Biochemist: How does a nanobody grip a largely helical patch where leucine and methionine lie among charged side chains that prefer water? The target is a bacterial Spx/MgsR family RNA polymerase-binding regulatory protein.

Target sequence: MAIKIYQYSKCDTCRKAIKFLDSQGIDYEQIPIVESPPSQAELKQMLGYIKGQGGSLKNLFNTSGVQYREMGIASLLKEGLDEDEAIKLLSKSGKLIKRPFLLAQKDGRVGFNASDWTELLVE

Starting nanobody: QLQLVESGGGLVQAGGSMRLSCAASGTIRYYAIGWHRQAPGKQRELVAKIWLIIIDYDDSVKGRFTISRDNTKNTVYLQMNSLKVEDTAVYYCAAAKGWNSPPAYWGQGTQVTVSS

Co-folded model of the target and the binder:
Amino acid sequence: MAIKIYQYSKCDTCRKAIKFLDSQGIDYEQIPIVESPPSQAELKQMLGYIKGQGGSLKNLFNTSGVQYREMGIASLLKEGLDEDEAIKLLSKSGKLIKRPFLLAQKDGRVGFNASDWTELLVE
Amino acid sequence: QLQLVESGGGLVQAGGSMRLSCAASGTIRYYAIGWHRQAPGKQRELVAKIWLIIIDYDDSVKGRFTISRDNTKNTVYLQMNSLKVEDTAVYYCAAAKGWNSPPAYWGQGTQVTVSS
């Protein structure tokens, strides 16, 4: 299975996720999220996974980030930000995307949780 | 209610340059701001649009026109270079609440005339 992780080297949560993958002997492609953000197709795919897990469009956003605050994304979401507009915006700025951003063949995750990732990736 | 006022239009020779301004009565930070144009006998068409960090241009003006924004002055600009006679039109500034939303507010328009 091809596993891709979009990550940011200065993010502690991303470092924990990489350390977890290495400790489990999992093969993955590591992609710098700021320089090479997920495509619109990959973002739509992840949104589908998130919704299947009970989440929402907000989960795709790096809500603690400066760009999230400066662009007023919280207000846009409250007003019903269109999903296609959100996907377009996210694809243009990797700093706006929740990381780590992990895509496996039939599922994906945003943010790192060791128990959750064990269930997904180890069995 | 947001008010939009265009300025900077006029007469220019083909190959020349011109900069249009769209001054807003309030913050435009979260609006999708578009420049539209209408030539005589033609339908109004979108030329350029800016929303947050997203910019798009009609193919007929790519590489010649540049849209930009100054949020501190609540102003959007259209820099038009390498002007052609076909660019002759009334240019309108419009504001929409999102990228895919229809414009909610329009300016009065400014005439741009490109002579050969």

Structural biologist: Every structure and outcome here is computed, with no measured affinity behind it. Numbering is sequential along each chain and follows no antibody scheme.

Biochemist: Call the best binder so far the parent sequence. Its Y30, in CDR1, rests on target G72, and its L52, in CDR2, on target L89. Where does Y30N/L52M land relative to it?

Structural biologist: Below it, as predicted. No reliable binding geometry emerges. Losing the ring or the branched leucine may loosen the packing.

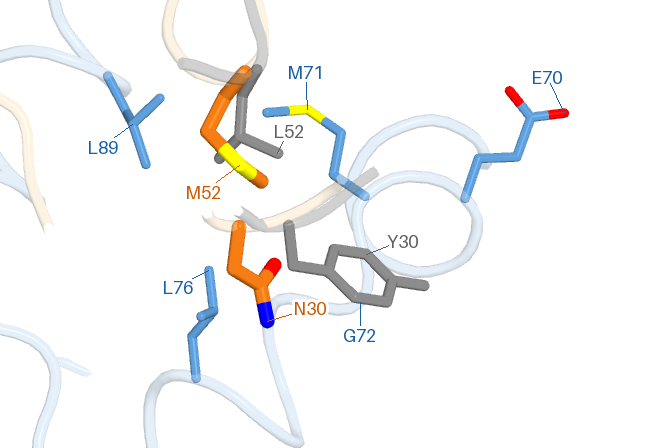
Y30N/L52M near target G72 and L89, with old side chains gray, new ones orange and target residues blue. Only one of the repeated predictions is pictured each time, with dashes for its possible hydrogen bonds; the description keeps to bonds found in a majority of the models.

Biochemist: Binder R29, in CDR1, hydrogen-bonds to the backbone of target E70. Is R29L tolerated without loss of predicted affinity?

Structural biologist: Yes, with little change, and the parent sequence stays. Leucine only grazes target M71, so the hydrogen bond seems dispensable in this design.

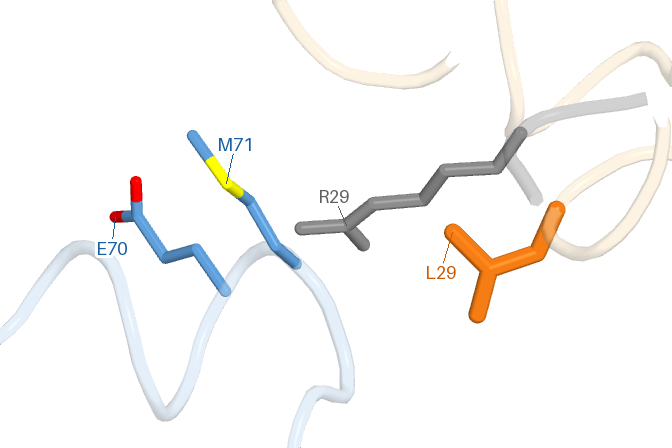
R29L beside target E70 and M71.

Biochemist: In CDR2, L52 touches target L89, and I54 touches target K88 and L89. Tell me whether L52F/I54Q binds better or worse.

Structural biologist: Far worse, by prediction, with no convincing placement. Phenylalanine may crowd the site, or polar glutamine may be a poor partner for the target's leucine.

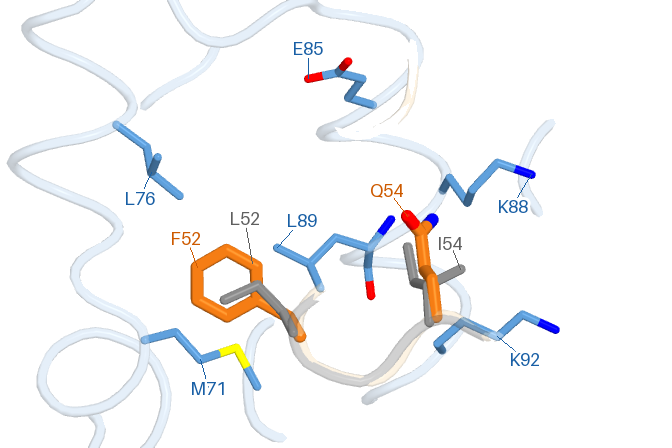
L52F/I54Q laid onto the earlier design's pose, near target K88 and L89.

Biochemist: W99, in CDR3, lies against target E85 and K88, with a backbone hydrogen bond to E85. Does W99R do anything to binding at all?

Structural biologist: Yes, it greatly weakens predicted binding and leaves the pose uncertain. A positive charge may be unwelcome beside target K88.

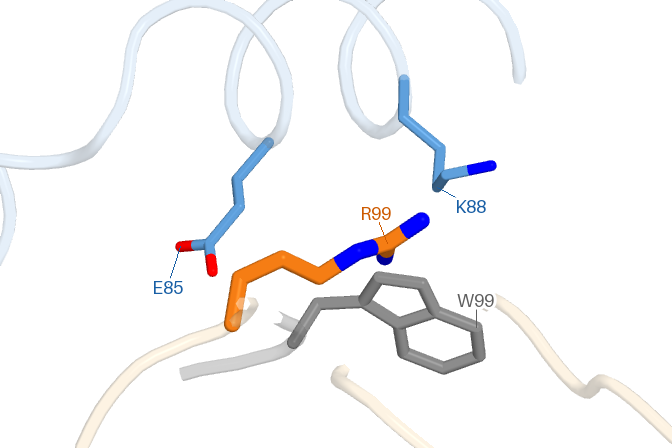
W99R laid onto the earlier design's pose, near target E85 and K88.

Biochemist: Binder Y30 touches target G72. Where does Y30F land?

Structural biologist: Above the parent sequence in the predictions, so it is carried forward. Phenylalanine contacts target G72, S75 and L76, while binder W51 takes over from I53 in touching target L89. Without a hydroxyl to keep solvated, the ring probably settles closer.

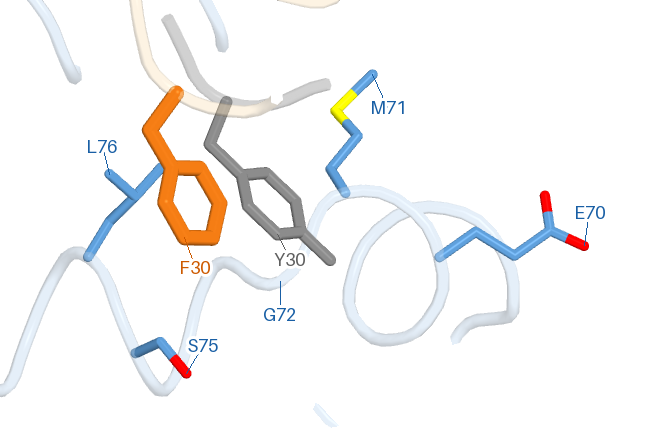
Y30F with target G72, S75 and L76.

Biochemist: With F30 in place, binder R29 still bonds to the backbone of target E70. Is R29L tolerated here?

Structural biologist: No, predicted affinity falls sharply. Leucine merely brushes E70, and the contact with target L89 passes from binder W51 back to I53. This replacement is neutral beside Y30, so arginine may help hold the arrangement that F30 adopts.

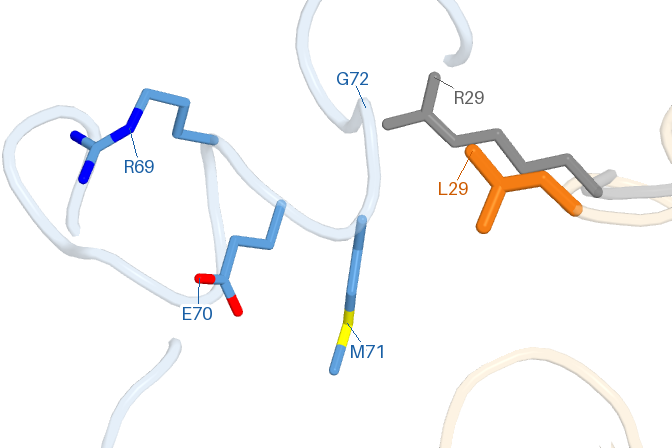
R29L alongside target R69, E70, M71 and G72.

Biochemist: Binder F30 meets target G72, S75 and L76, while W51, in CDR2, spans target L81, E85 and L89. Is F30Y/W51A better or worse?

Structural biologist: Far worse in the predictions, with no dependable pose. It undoes the favorable replacement at 30, and removing the broad indole probably adds to the cost.

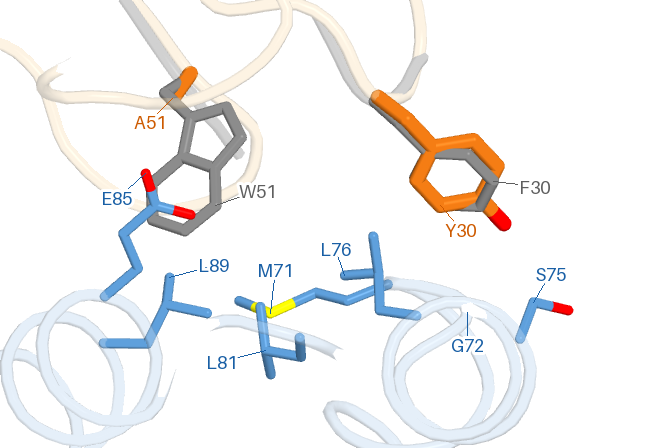
F30Y/W51A laid onto the earlier design's pose, near target G72, L76, L81 and L89.

Biochemist: Binder I54 contacts target K88 and L89, and binder W99 contacts target E85 and K88. Does I54Y/W99E affect binding?

Structural biologist: Yes, predicted binding is much weaker, and the binder cannot be placed reliably. Tyrosine may be too bulky, or glutamate may fit poorly; this design cannot separate them.

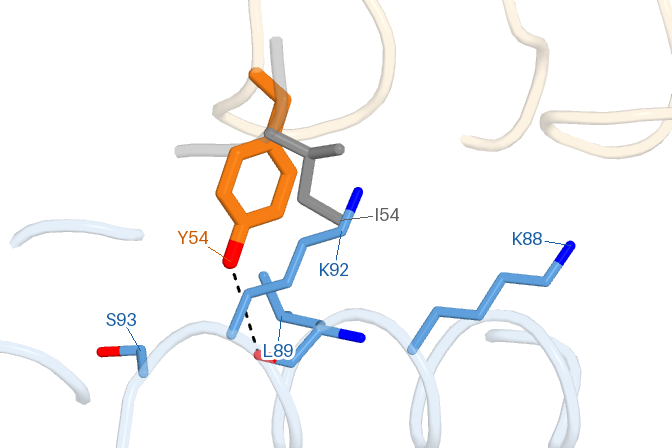
I54Y near target K88, L89, K92 and S93.

Biochemist: F30H/I54V changes the ring on target G72, S75 and L76 and trims the side chain on target K88 and L89. Where does it land?

Structural biologist: Higher, by prediction, and it becomes the parent sequence. Histidine keeps G72 and L76 and hydrogen-bonds to the backbone of target M71. Valine keeps both contacts and adds target K92. Binder L52 gains target M71, and binder I53 regains target L89. A hydrogen-bonding ring and a smaller branch may seat the loops better, though neither earns the credit alone.

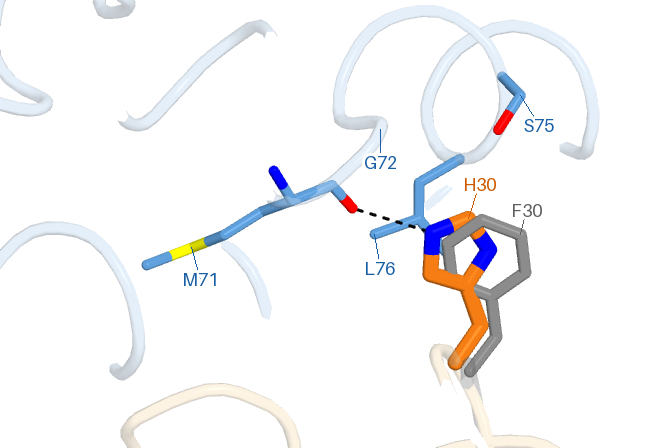
F30H with target M71, G72, S75 and L76.

Biochemist: Binder V54 sits against target K88, L89 and K92, while G98, in CDR3, scarcely reaches target E85. Is V54L/G98N tolerated?

Structural biologist: No, much predicted affinity is lost. Leucine keeps valine's partners and asparagine leans on E85, but binder I53 loses target L89. The contacts hardly explain so large a drop; losing glycine's flexibility might contribute.

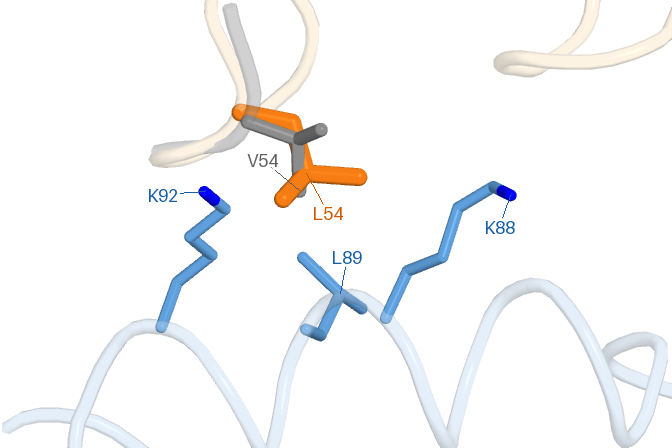
V54L against target K88, L89 and K92.

Biochemist: D56, in CDR2, has no steady contact with the target. Does D56E leave binding better or worse?

Structural biologist: Neither; predicted binding looks about equal, so D56 stays. The longer glutamate forms a salt bridge with target K88, but the cost of ordering and desolvating it may cancel the gain.

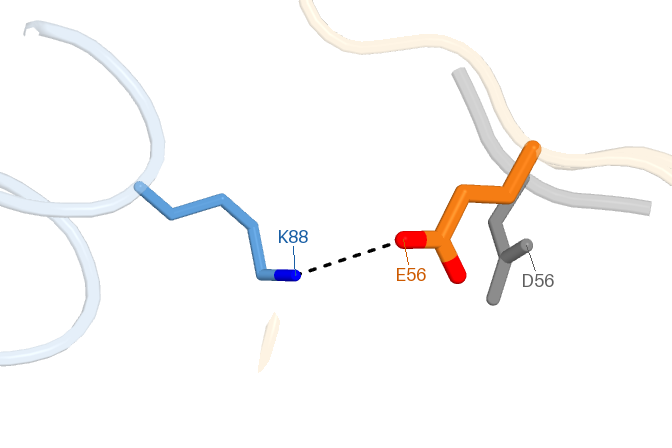
D56E beside target K88.

Biochemist: Binder W51 covers target L81, E85 and L89, and binder L52 touches target M71 and L89. Does W51Y/L52Y change anything?

Structural biologist: Yes, it severely weakens predicted binding, and no trustworthy pose remains. Adjacent tyrosines probably bring the wrong shapes, plus hydroxyls, to this nonpolar patch.

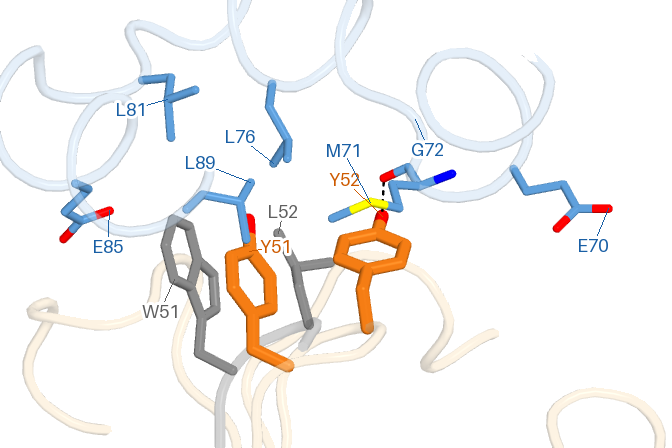
W51Y/L52Y near target M71, L81, E85 and L89.

Biochemist: Binder V54 contacts target K88, L89 and K92, and S101, in CDR3, skims target E85. Where does V54P/S101N land?

Structural biologist: Far below the parent sequence in the predictions, with its placement unresolved. Proline may distort CDR2, although the asparagine could also be responsible.

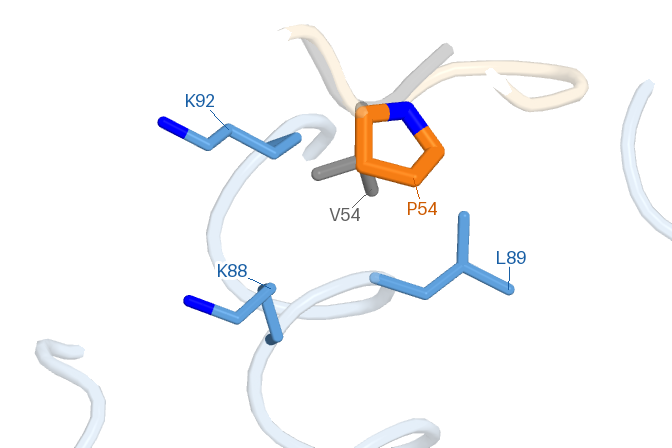
V54P laid onto the earlier design's pose, near target K88, L89 and K92.

Biochemist: That valine lies against target L89 and the lysines K88 and K92. Is V54D tolerated?

Structural biologist: No, predicted affinity drops steeply, and there is no clear pose. Valine probably packs against the leucine and the lysines' hydrocarbon stems, where a carboxylate would be costly to bury.

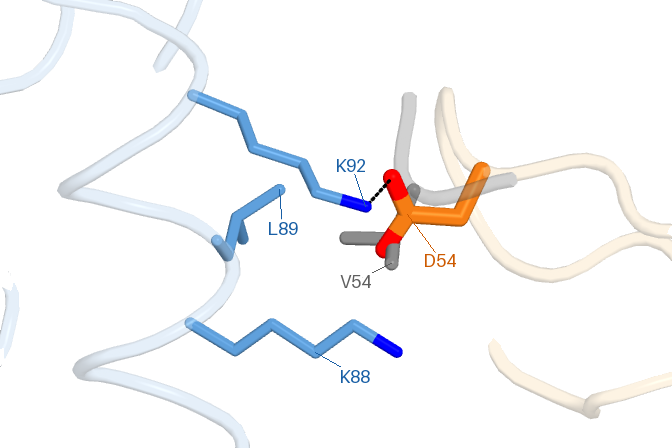
V54D with target K88, L89 and K92.

Biochemist: I53, in CDR2, nestles against target M71, L89 and K92, while binder G98 just reaches target E85. Is I53H/G98R better or worse?

Structural biologist: Far worse, as modelled. Histidine keeps M71 and hydrogen-bonds to target S93, and arginine makes a salt bridge with E85. These polar contacts may not repay the lost packing on L89 and K92, or replacing glycine may strain CDR3.

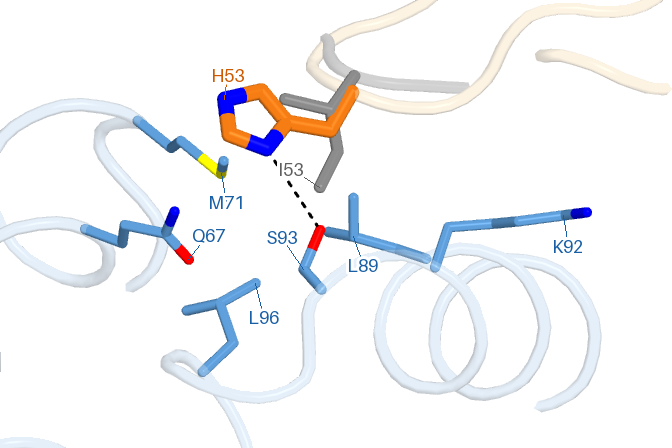
I53H among target M71, L89, K92 and S93.

Biochemist: Binder R29 now bonds to the target backbone at R69 and E70. Binder H30 bonds to it at M71 and touches G72 and L76. Does R29K/H30I alter binding?

Structural biologist: Yes, predicted binding weakens greatly. Lysine keeps the E70 bond and contacts M71, but isoleucine only brushes L76. Losing histidine's packing and hydrogen bond is a plausible cause, though the lysine may contribute.

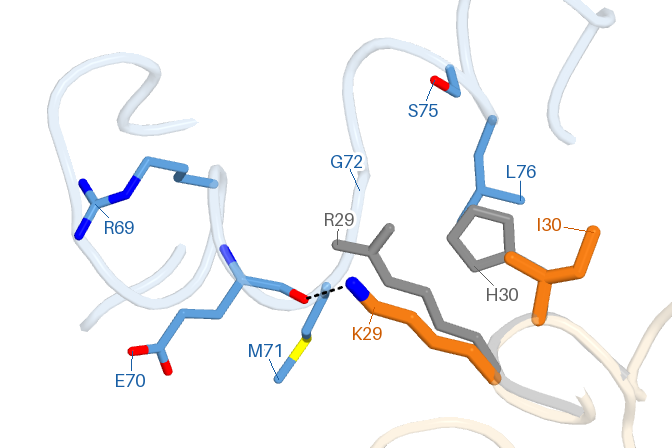
R29K/H30I near target R69, E70, M71, G72 and L76.

Biochemist: Binder I53 touches target M71, L89 and K92, and binder W99 touches target E85 and K88. Where does I53K/W99H land?

Structural biologist: Far below the parent sequence, by prediction, without a credible pose. Lysine brings positive charge to a largely nonpolar spot beside K92, and histidine may substitute poorly for the indole.

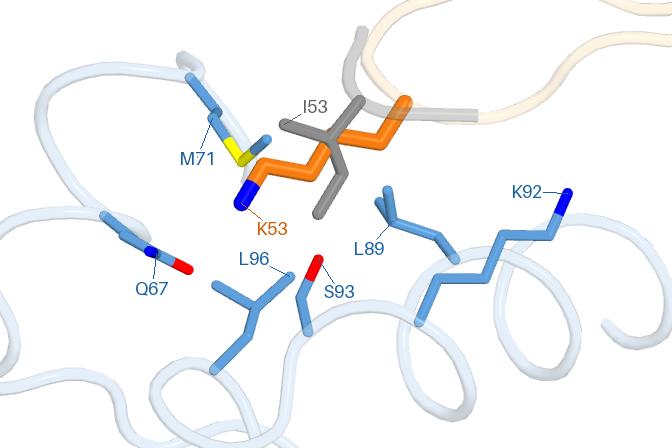
I53K among target M71, L89, K92 and S93.

Biochemist: R29L/W99D replaces the arginine bonded to target R69 and E70 and the tryptophan on target E85 and K88. Is it tolerated?

Structural biologist: Yes, and predicted affinity even improves, so both are kept. Leucine only grazes target E70 and M71. Aspartate retains the packing and backbone hydrogen bond with E85 and forms a salt bridge with K88, as binder D56 now does too. Charge pairing may explain the gain, but W99D is never tested alone.

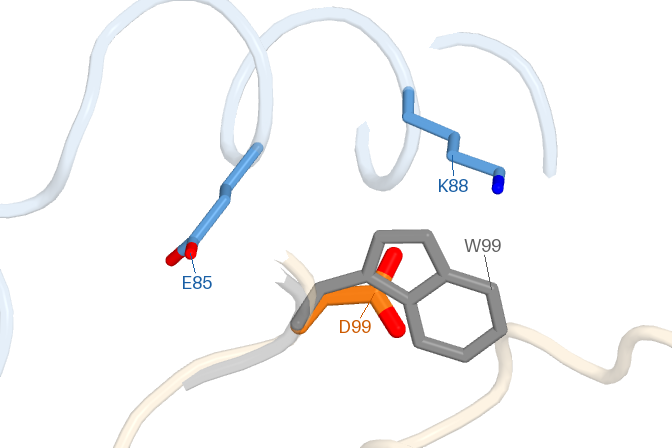
W99D beside target E85 and K88.

Biochemist: Which design is best overall?

Structural biologist: That one, which carries R29L/Y30H/I54V/W99D relative to the start. It ranks far above the start, with a confidently predicted interface.

Final sequence: QLQLVESGGGLVQAGGSMRLSCAASGTILHYAIGWHRQAPGKQRELVAKIWLIVIDYDDSVKGRFTISRDNTKNTVYLQMNSLKVEDTAVYYCAAAKGDNSPPAYWGQGTQVTVSS

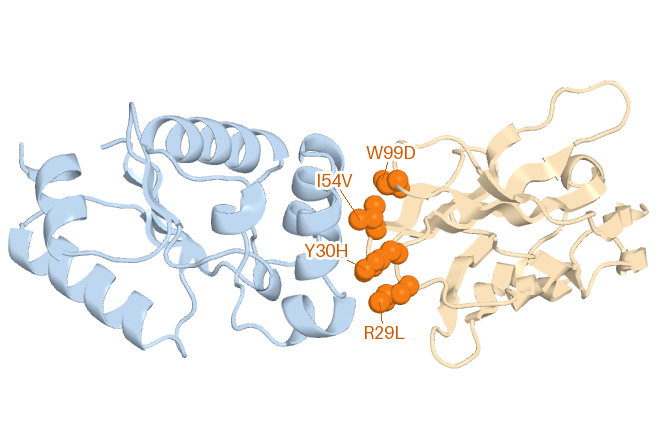
The whole final complex, with the target pale blue, the binder pale orange and side chains that differ from the start as orange spheres.

Biochemist: What does this target want from a binder?

Structural biologist: The predictions favor a nonpolar CDR2, with W51, L52, I53 and a compact V54 covering target M71, L81, L89 and the neighboring lysines. At binder position 30 they favor a ring against target G72 and L76, either phenylalanine or a histidine that also bonds to the backbone. In the best design, binder D56 and D99 pair with target K88, while D99 and N100 make backbone hydrogen bonds to target E85. The need for arginine at binder position 29 depends on the surrounding sequence.

In the binder, they argue against aspartate at 54 and arginine at 99. Less certainly, since the evidence comes from paired replacements, they disfavor shrinking W51, replacing G98, and putting bulkier or polar side chains at 52 to 54.